# A nanobody against an ABM domain: strand pairing and helix packing

We began with a 124-residue nanobody set against an ABM domain-containing protein from Gammaproteobacteria.

The target: MNQTNTVFEILKWKSKSEVSDEQMISAVNVMVADLTTLQGFLNQTLYKDSNGFWVDVYYWETEQNAHDSNGAMADKASFKDLMGLTRA

The starting nanobody: QVQLQESGGGLEQAGDSLRLSCAASGLTFSTASMGWFRQAPGKEREFVAYINNNGMRMYYTNSVKGRFTISRDNAKNTVYLQMNSLKPEDTAVYYCARSDDSYVLFNPEDVAYWGQGTQVTVSS

Every structure and binding outcome I describe was computed rather than measured. Numbering runs sequentially along each chain and follows no antibody scheme.

The nanobody sat with CDR2 and the adjoining framework alongside a target strand. Binder residues Met56, Met58, Tyr60 and Asn62 made backbone hydrogen bonds with the target's Lys12, Ile10, Phe8 and Thr6, respectively. Between them, Arg57 and Tyr59 of the binder reached target Asn70, on a helix. From CDR3, Phe106 lay against the target's Val7 and its helical residues Glu63, Ala66 and His67.

## CDR3 and the CDR2 side chains near the helix

The first variant changed binder asparagine 107 to arginine, and the result was a tighter predicted binder than the start. Neither side chain held a steady contact with the target, so the contacts did not explain the gain. This variant became the reference, the best design so far, on which further substitutions were made.

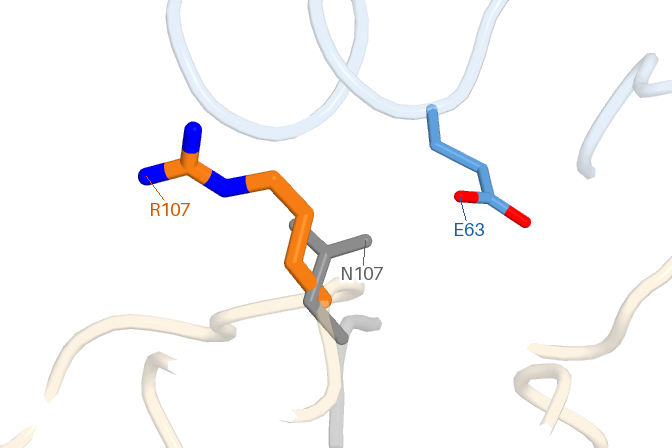
Asparagine 107 to arginine near target Glu63, with the old side chain gray, the new one orange and target residues blue. Each close-up shows one of several predicted models, with close polar atoms joined by dashes; only those that persist from model to model count as bonds in the text.

Changing binder arginine 57 to tyrosine together with tyrosine 59 to phenylalanine severely impaired predicted binding. In the reference, Arg57 formed a salt bridge with target Glu9 and rested on Leu11, while binder Tyr59 hydrogen-bonded to Glu9, and both bonded to target Asn70. The variant could not be placed reliably. Removing a charge and a hydroxyl probably deprived those polar target residues of partners, though I could not separate the two effects.

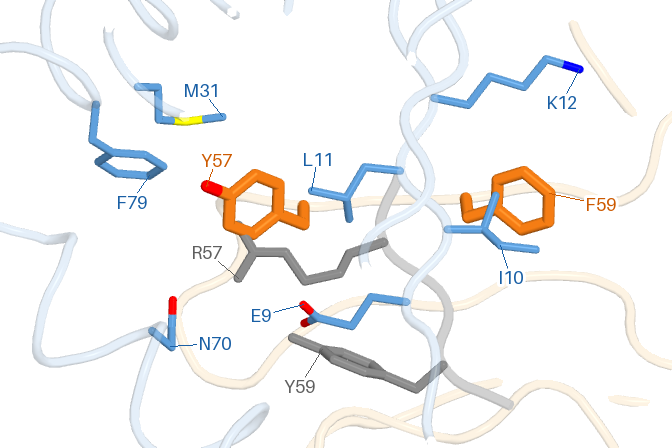
Arginine 57 to tyrosine and tyrosine 59 to phenylalanine, with target residues including Glu9, Leu11 and Asn70.

The variant taking binder phenylalanine 106 to leucine was predicted to be strongly affinity-enhancing. Leucine gave up the target's Val7 and Glu63 but stayed on Ala66 and His67. Elsewhere, binder Arg107 gained a hydrogen bond to target Gln64, binder Met56 traded target Trp13 for Lys12 and Phe53, and binder Tyr59 lost its bond to Asn70. The smaller hydrophobic side chain may have let the whole nanobody settle more comfortably. Leu106 joined Arg107 in the reference.

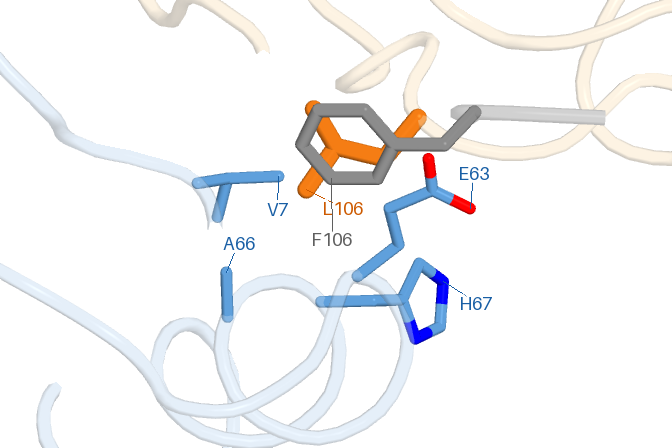
Phenylalanine 106 to leucine, with target Val7, Glu63, Ala66 and His67.

The model said that changing binder tyrosine 59 to valine weakened the interface. Valine touched the target's Val7 and Glu9, but lacked tyrosine's hydrogen bond to Glu9 and its reach to Ala66. Binder Met56 also lost its packing against Lys12 and Phe53, and Arg107 its bond to target His67. I inferred that length and a polar tip were useful here.

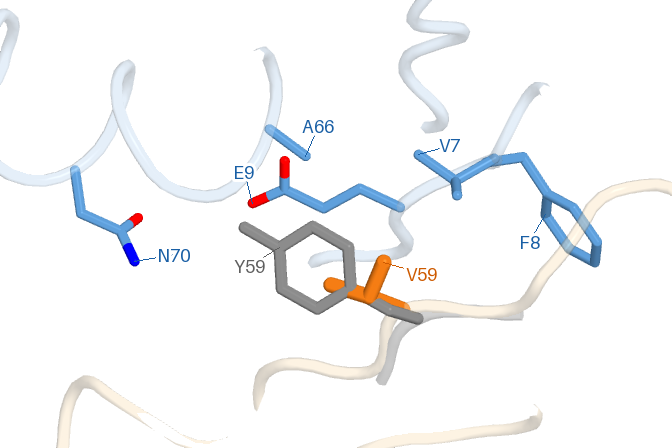
Binder tyrosine 59 to valine, with target Val7, Phe8, Glu9, Ala66 and Asn70.

When binder aspartate 110 went to threonine, the computed interaction suffered badly. Asp110, in CDR3, had only grazed target His67, yet the variant had no dependable bound arrangement. So faint a contact could not explain the loss; perhaps the aspartate helped hold the loop in shape.

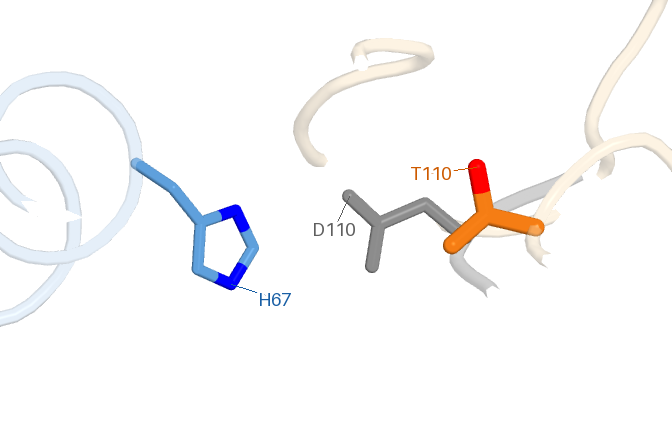
Aspartate 110 to threonine, with target His67.

## The paired strand and the helix patch

Next came binder methionine 58 to valine with arginine 107 to glutamine, and my read of the prediction was a large loss in affinity. Met58 had paired with the backbone of target Ile10 and lain across Ile10 and Lys12. Arg107 had hydrogen-bonded to the target's Gln64 and His67 and leaned on the latter. No convincing complex emerged, and with both strand and helix contacts altered, either substitution could have been responsible.

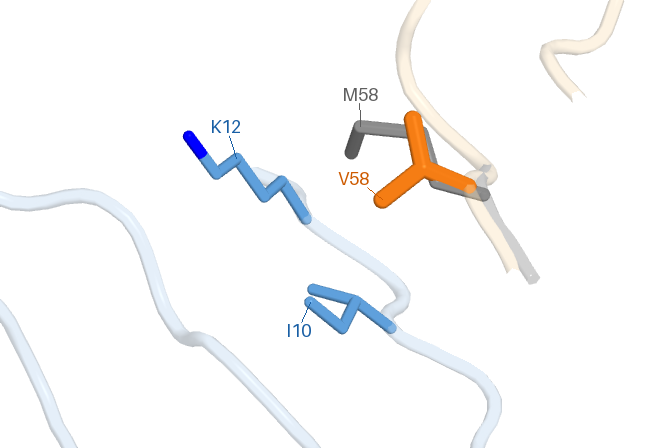
Methionine 58 to valine, laid onto the earlier design's pose, with target Ile10 and Lys12.

Another variant combined binder methionine 58 to tyrosine with arginine 107 to glycine, giving a much looser predicted binder than the reference. Its position on the target was also uncertain. A rigid ring might have crowded Ile10 and Lys12, while glycine offered no side chain to Gln64 or His67, but again the effects were entangled.

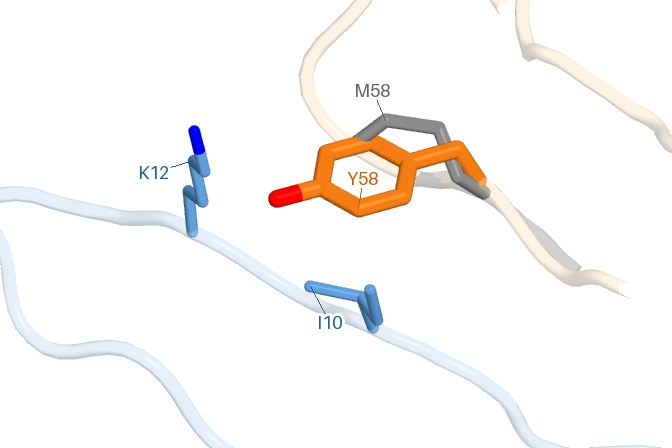
Methionine 58 to tyrosine, superimposed on the earlier design's pose, with target Ile10 and Lys12.

Changing binder leucine 106 to valine greatly impaired modelled binding. Where leucine had covered target Ala66 and His67, valine made no lasting contact. The bond from binder Arg107 to His67 disappeared, as did the packing of Met56 against target Phe53. Valine, though hydrophobic, was apparently too short to reach the helix.

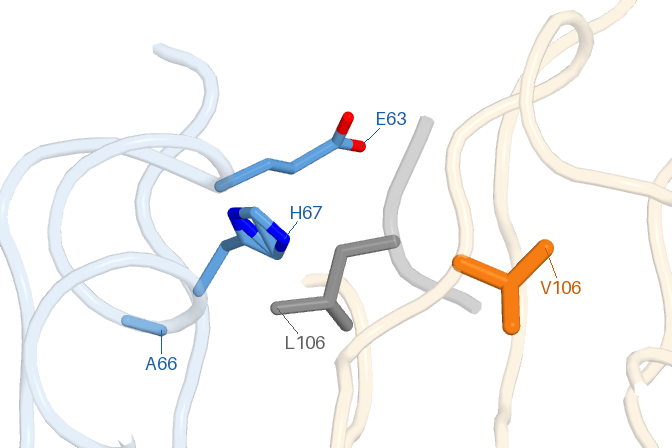
Leucine 106 to valine, with target Glu63, Ala66 and His67.

The variant pairing binder tyrosine 103 to leucine with leucine 106 to tyrosine was computed to be sharply affinity-lowering. Tyr103 had merely brushed target His67, whereas Leu106 had sat against both Ala66 and His67. I suspected the larger ring at 106, but there was no trustworthy complex to inspect, and neither substitution was tried alone.

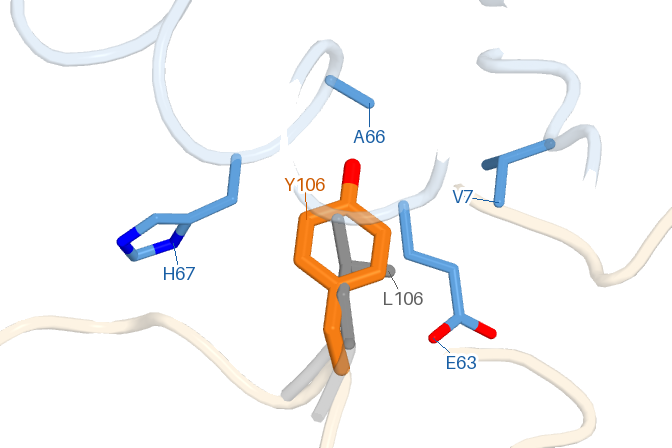
Leucine 106 to tyrosine, with target Val7, Glu63, Ala66 and His67.

According to the model, binder methionine 58 to threonine, on its own, weakened the interface drastically. The variant found no reliable seat on the target. Threonine generally suits strands, but it is short, polar and branched near the backbone, and probably could not replace methionine's nonpolar cover over target Ile10.

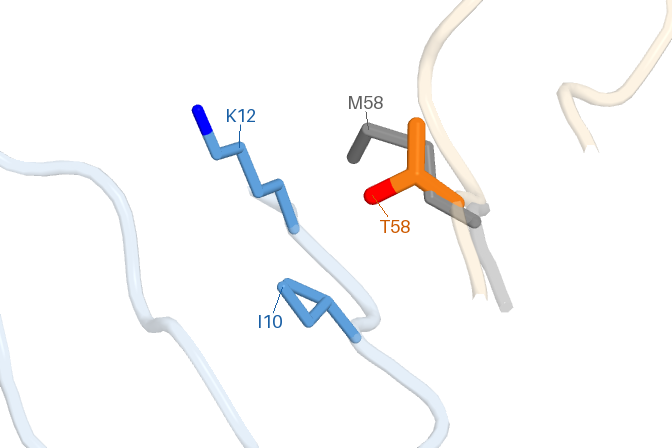
Methionine 58 to threonine, laid onto the earlier design's pose, with target Ile10 and Lys12.

With binder leucine 106 changed to tryptophan, the predicted interaction suffered heavily. The large ring contacted target Glu63 and His67 but left Ala66. Binder Tyr59 regained its bond to Asn70 and binder Val104 met His67, yet Met56 lost its packing against Lys12 and Phe53, and Arg107 its bond to Gln64. Those lost contacts were the very ones that had arrived with leucine, suggesting that bulk here shifted the whole interface.

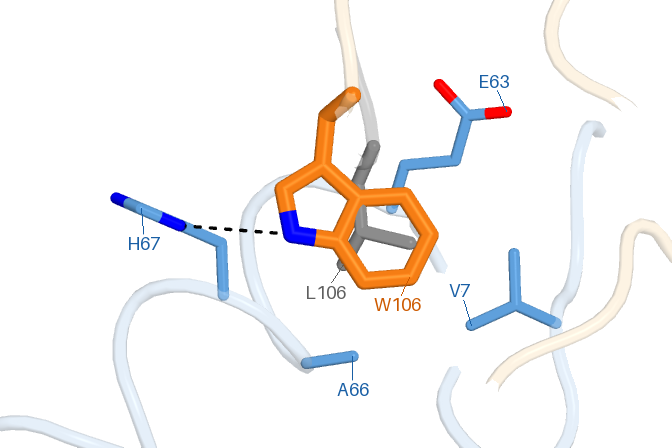
Leucine 106 to tryptophan, with target Val7, Glu63, Ala66 and His67.

For binder methionine 58 to leucine with aspartate 101 to glycine, I read the prediction as a gain in affinity. Leu58 kept both the backbone bond and the packing with target Ile10, although it no longer touched Lys12. Position 101 had no persistent target contact before or after. Leucine may have fitted Ile10 well, or glycine may have eased the CDR3 loop, so neither earned the credit alone. Both entered the reference.

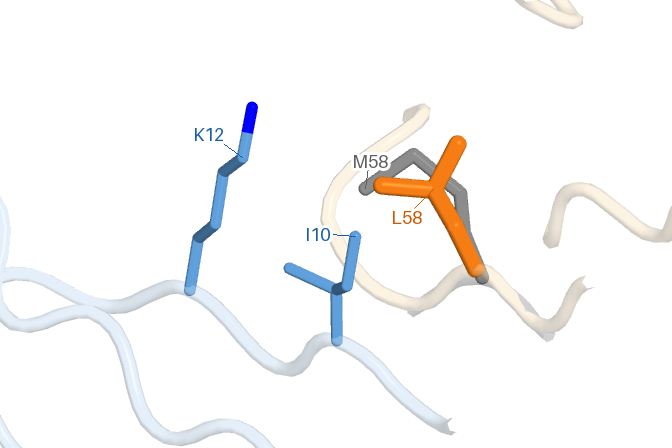
Methionine 58 to leucine, with target Ile10 and Lys12.

## The periphery of CDR3

A variant carrying binder serine 99 to asparagine and tyrosine 103 to glutamate was predicted to bind about as tightly as the new reference. Position 99 made no stable target contact with either side chain, and Glu103 lost tyrosine's glancing touch on target His67. That touch seemed dispensable, and the reference stayed unchanged.

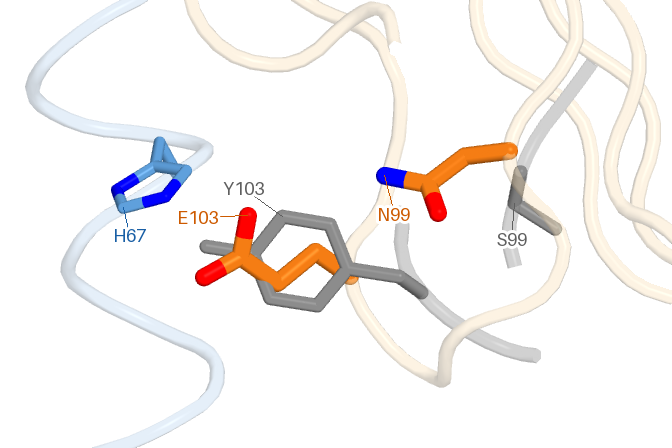
Tyrosine 103 to glutamate and serine 99 to asparagine, with target His67.

Changing binder aspartate 110 to glutamate impaired predicted binding. The longer side chain turned a marginal contact with target His67 into a hydrogen bond, but binder Arg107 lost its own bond to that histidine. The two may have competed for one partner. Keeping the negative charge was evidently not enough to replace aspartate.

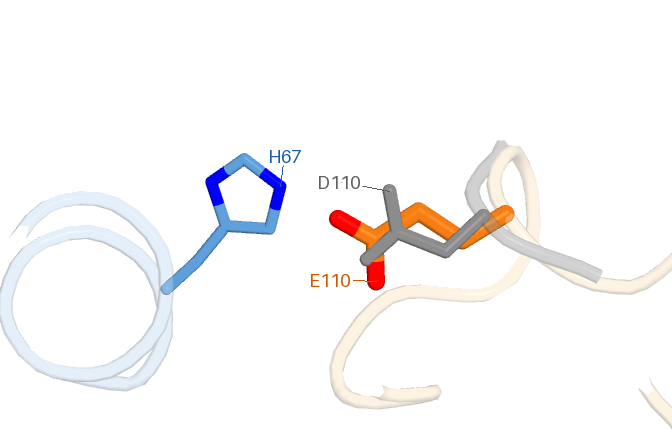
Aspartate 110 to glutamate, with target His67.

The variant taking binder leucine 105 to methionine was modelled as roughly affinity-preserving. Neither residue engaged the target consistently, which probably explained such tolerance right beside the sensitive Leu106. The substitution was not carried forward.

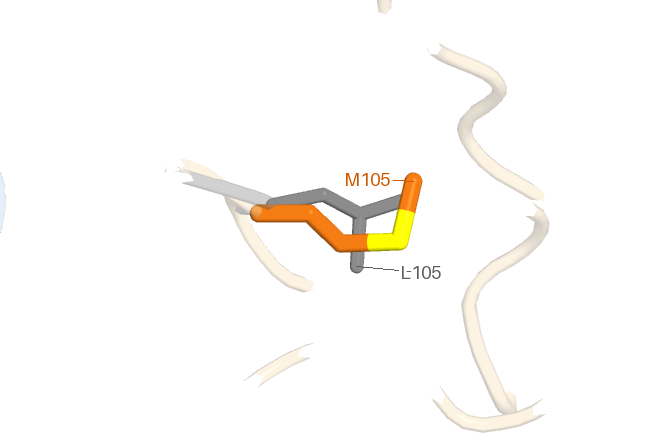
Leucine 105 to methionine, with no target residue close enough to draw.

The model said that binder serine 99 to asparagine, alone, left the interface about as strong as before. Again neither side chain settled against the target, consistent with a position outside the binding surface. Serine stayed.

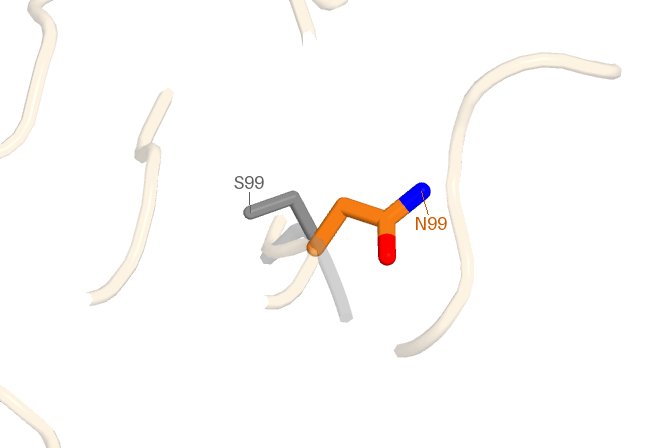
Serine 99 to asparagine, with no target residue near enough to show.

## The interface as a whole

The best design carried asparagine 107 to arginine, phenylalanine 106 to leucine, methionine 58 to leucine and aspartate 101 to glycine. It was predicted to bind far better than the start, in a confidently modelled complex.

Its sequence: QVQLQESGGGLEQAGDSLRLSCAASGLTFSTASMGWFRQAPGKEREFVAYINNNGMRLYYTNSVKGRFTISRDNAKNTVYLQMNSLKPEDTAVYYCARSDGSYVLLRPEDVAYWGQGTQVTVSS

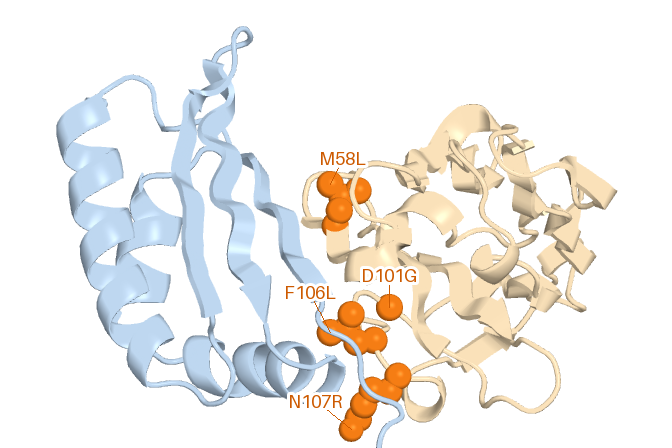
The whole final complex, with the target pale blue, the binder pale orange and side chains that differ from the start as orange spheres.

So what did this target want? The predictions favored backbone pairing through binder positions 56, 58, 60 and 62, with a nonpolar side chain such as leucine or methionine at 58 over target Ile10. They favored keeping binder Arg57 and Tyr59 as charged and polar partners for target Glu9. The framework added contacts that no variant tested: Phe47 against the target's Val7 and Glu63, and Lys65 against its Phe8 and its own Tyr59.

At the helix, the predictions favored a medium-sized leucine at binder position 106 against Ala66 and His67, an arginine at 107 bonding to Gln64 and His67, and an aspartate kept at 110. They argued against valine or aromatic rings at 106, threonine at 58, valine at 59, and threonine or glutamate at 110.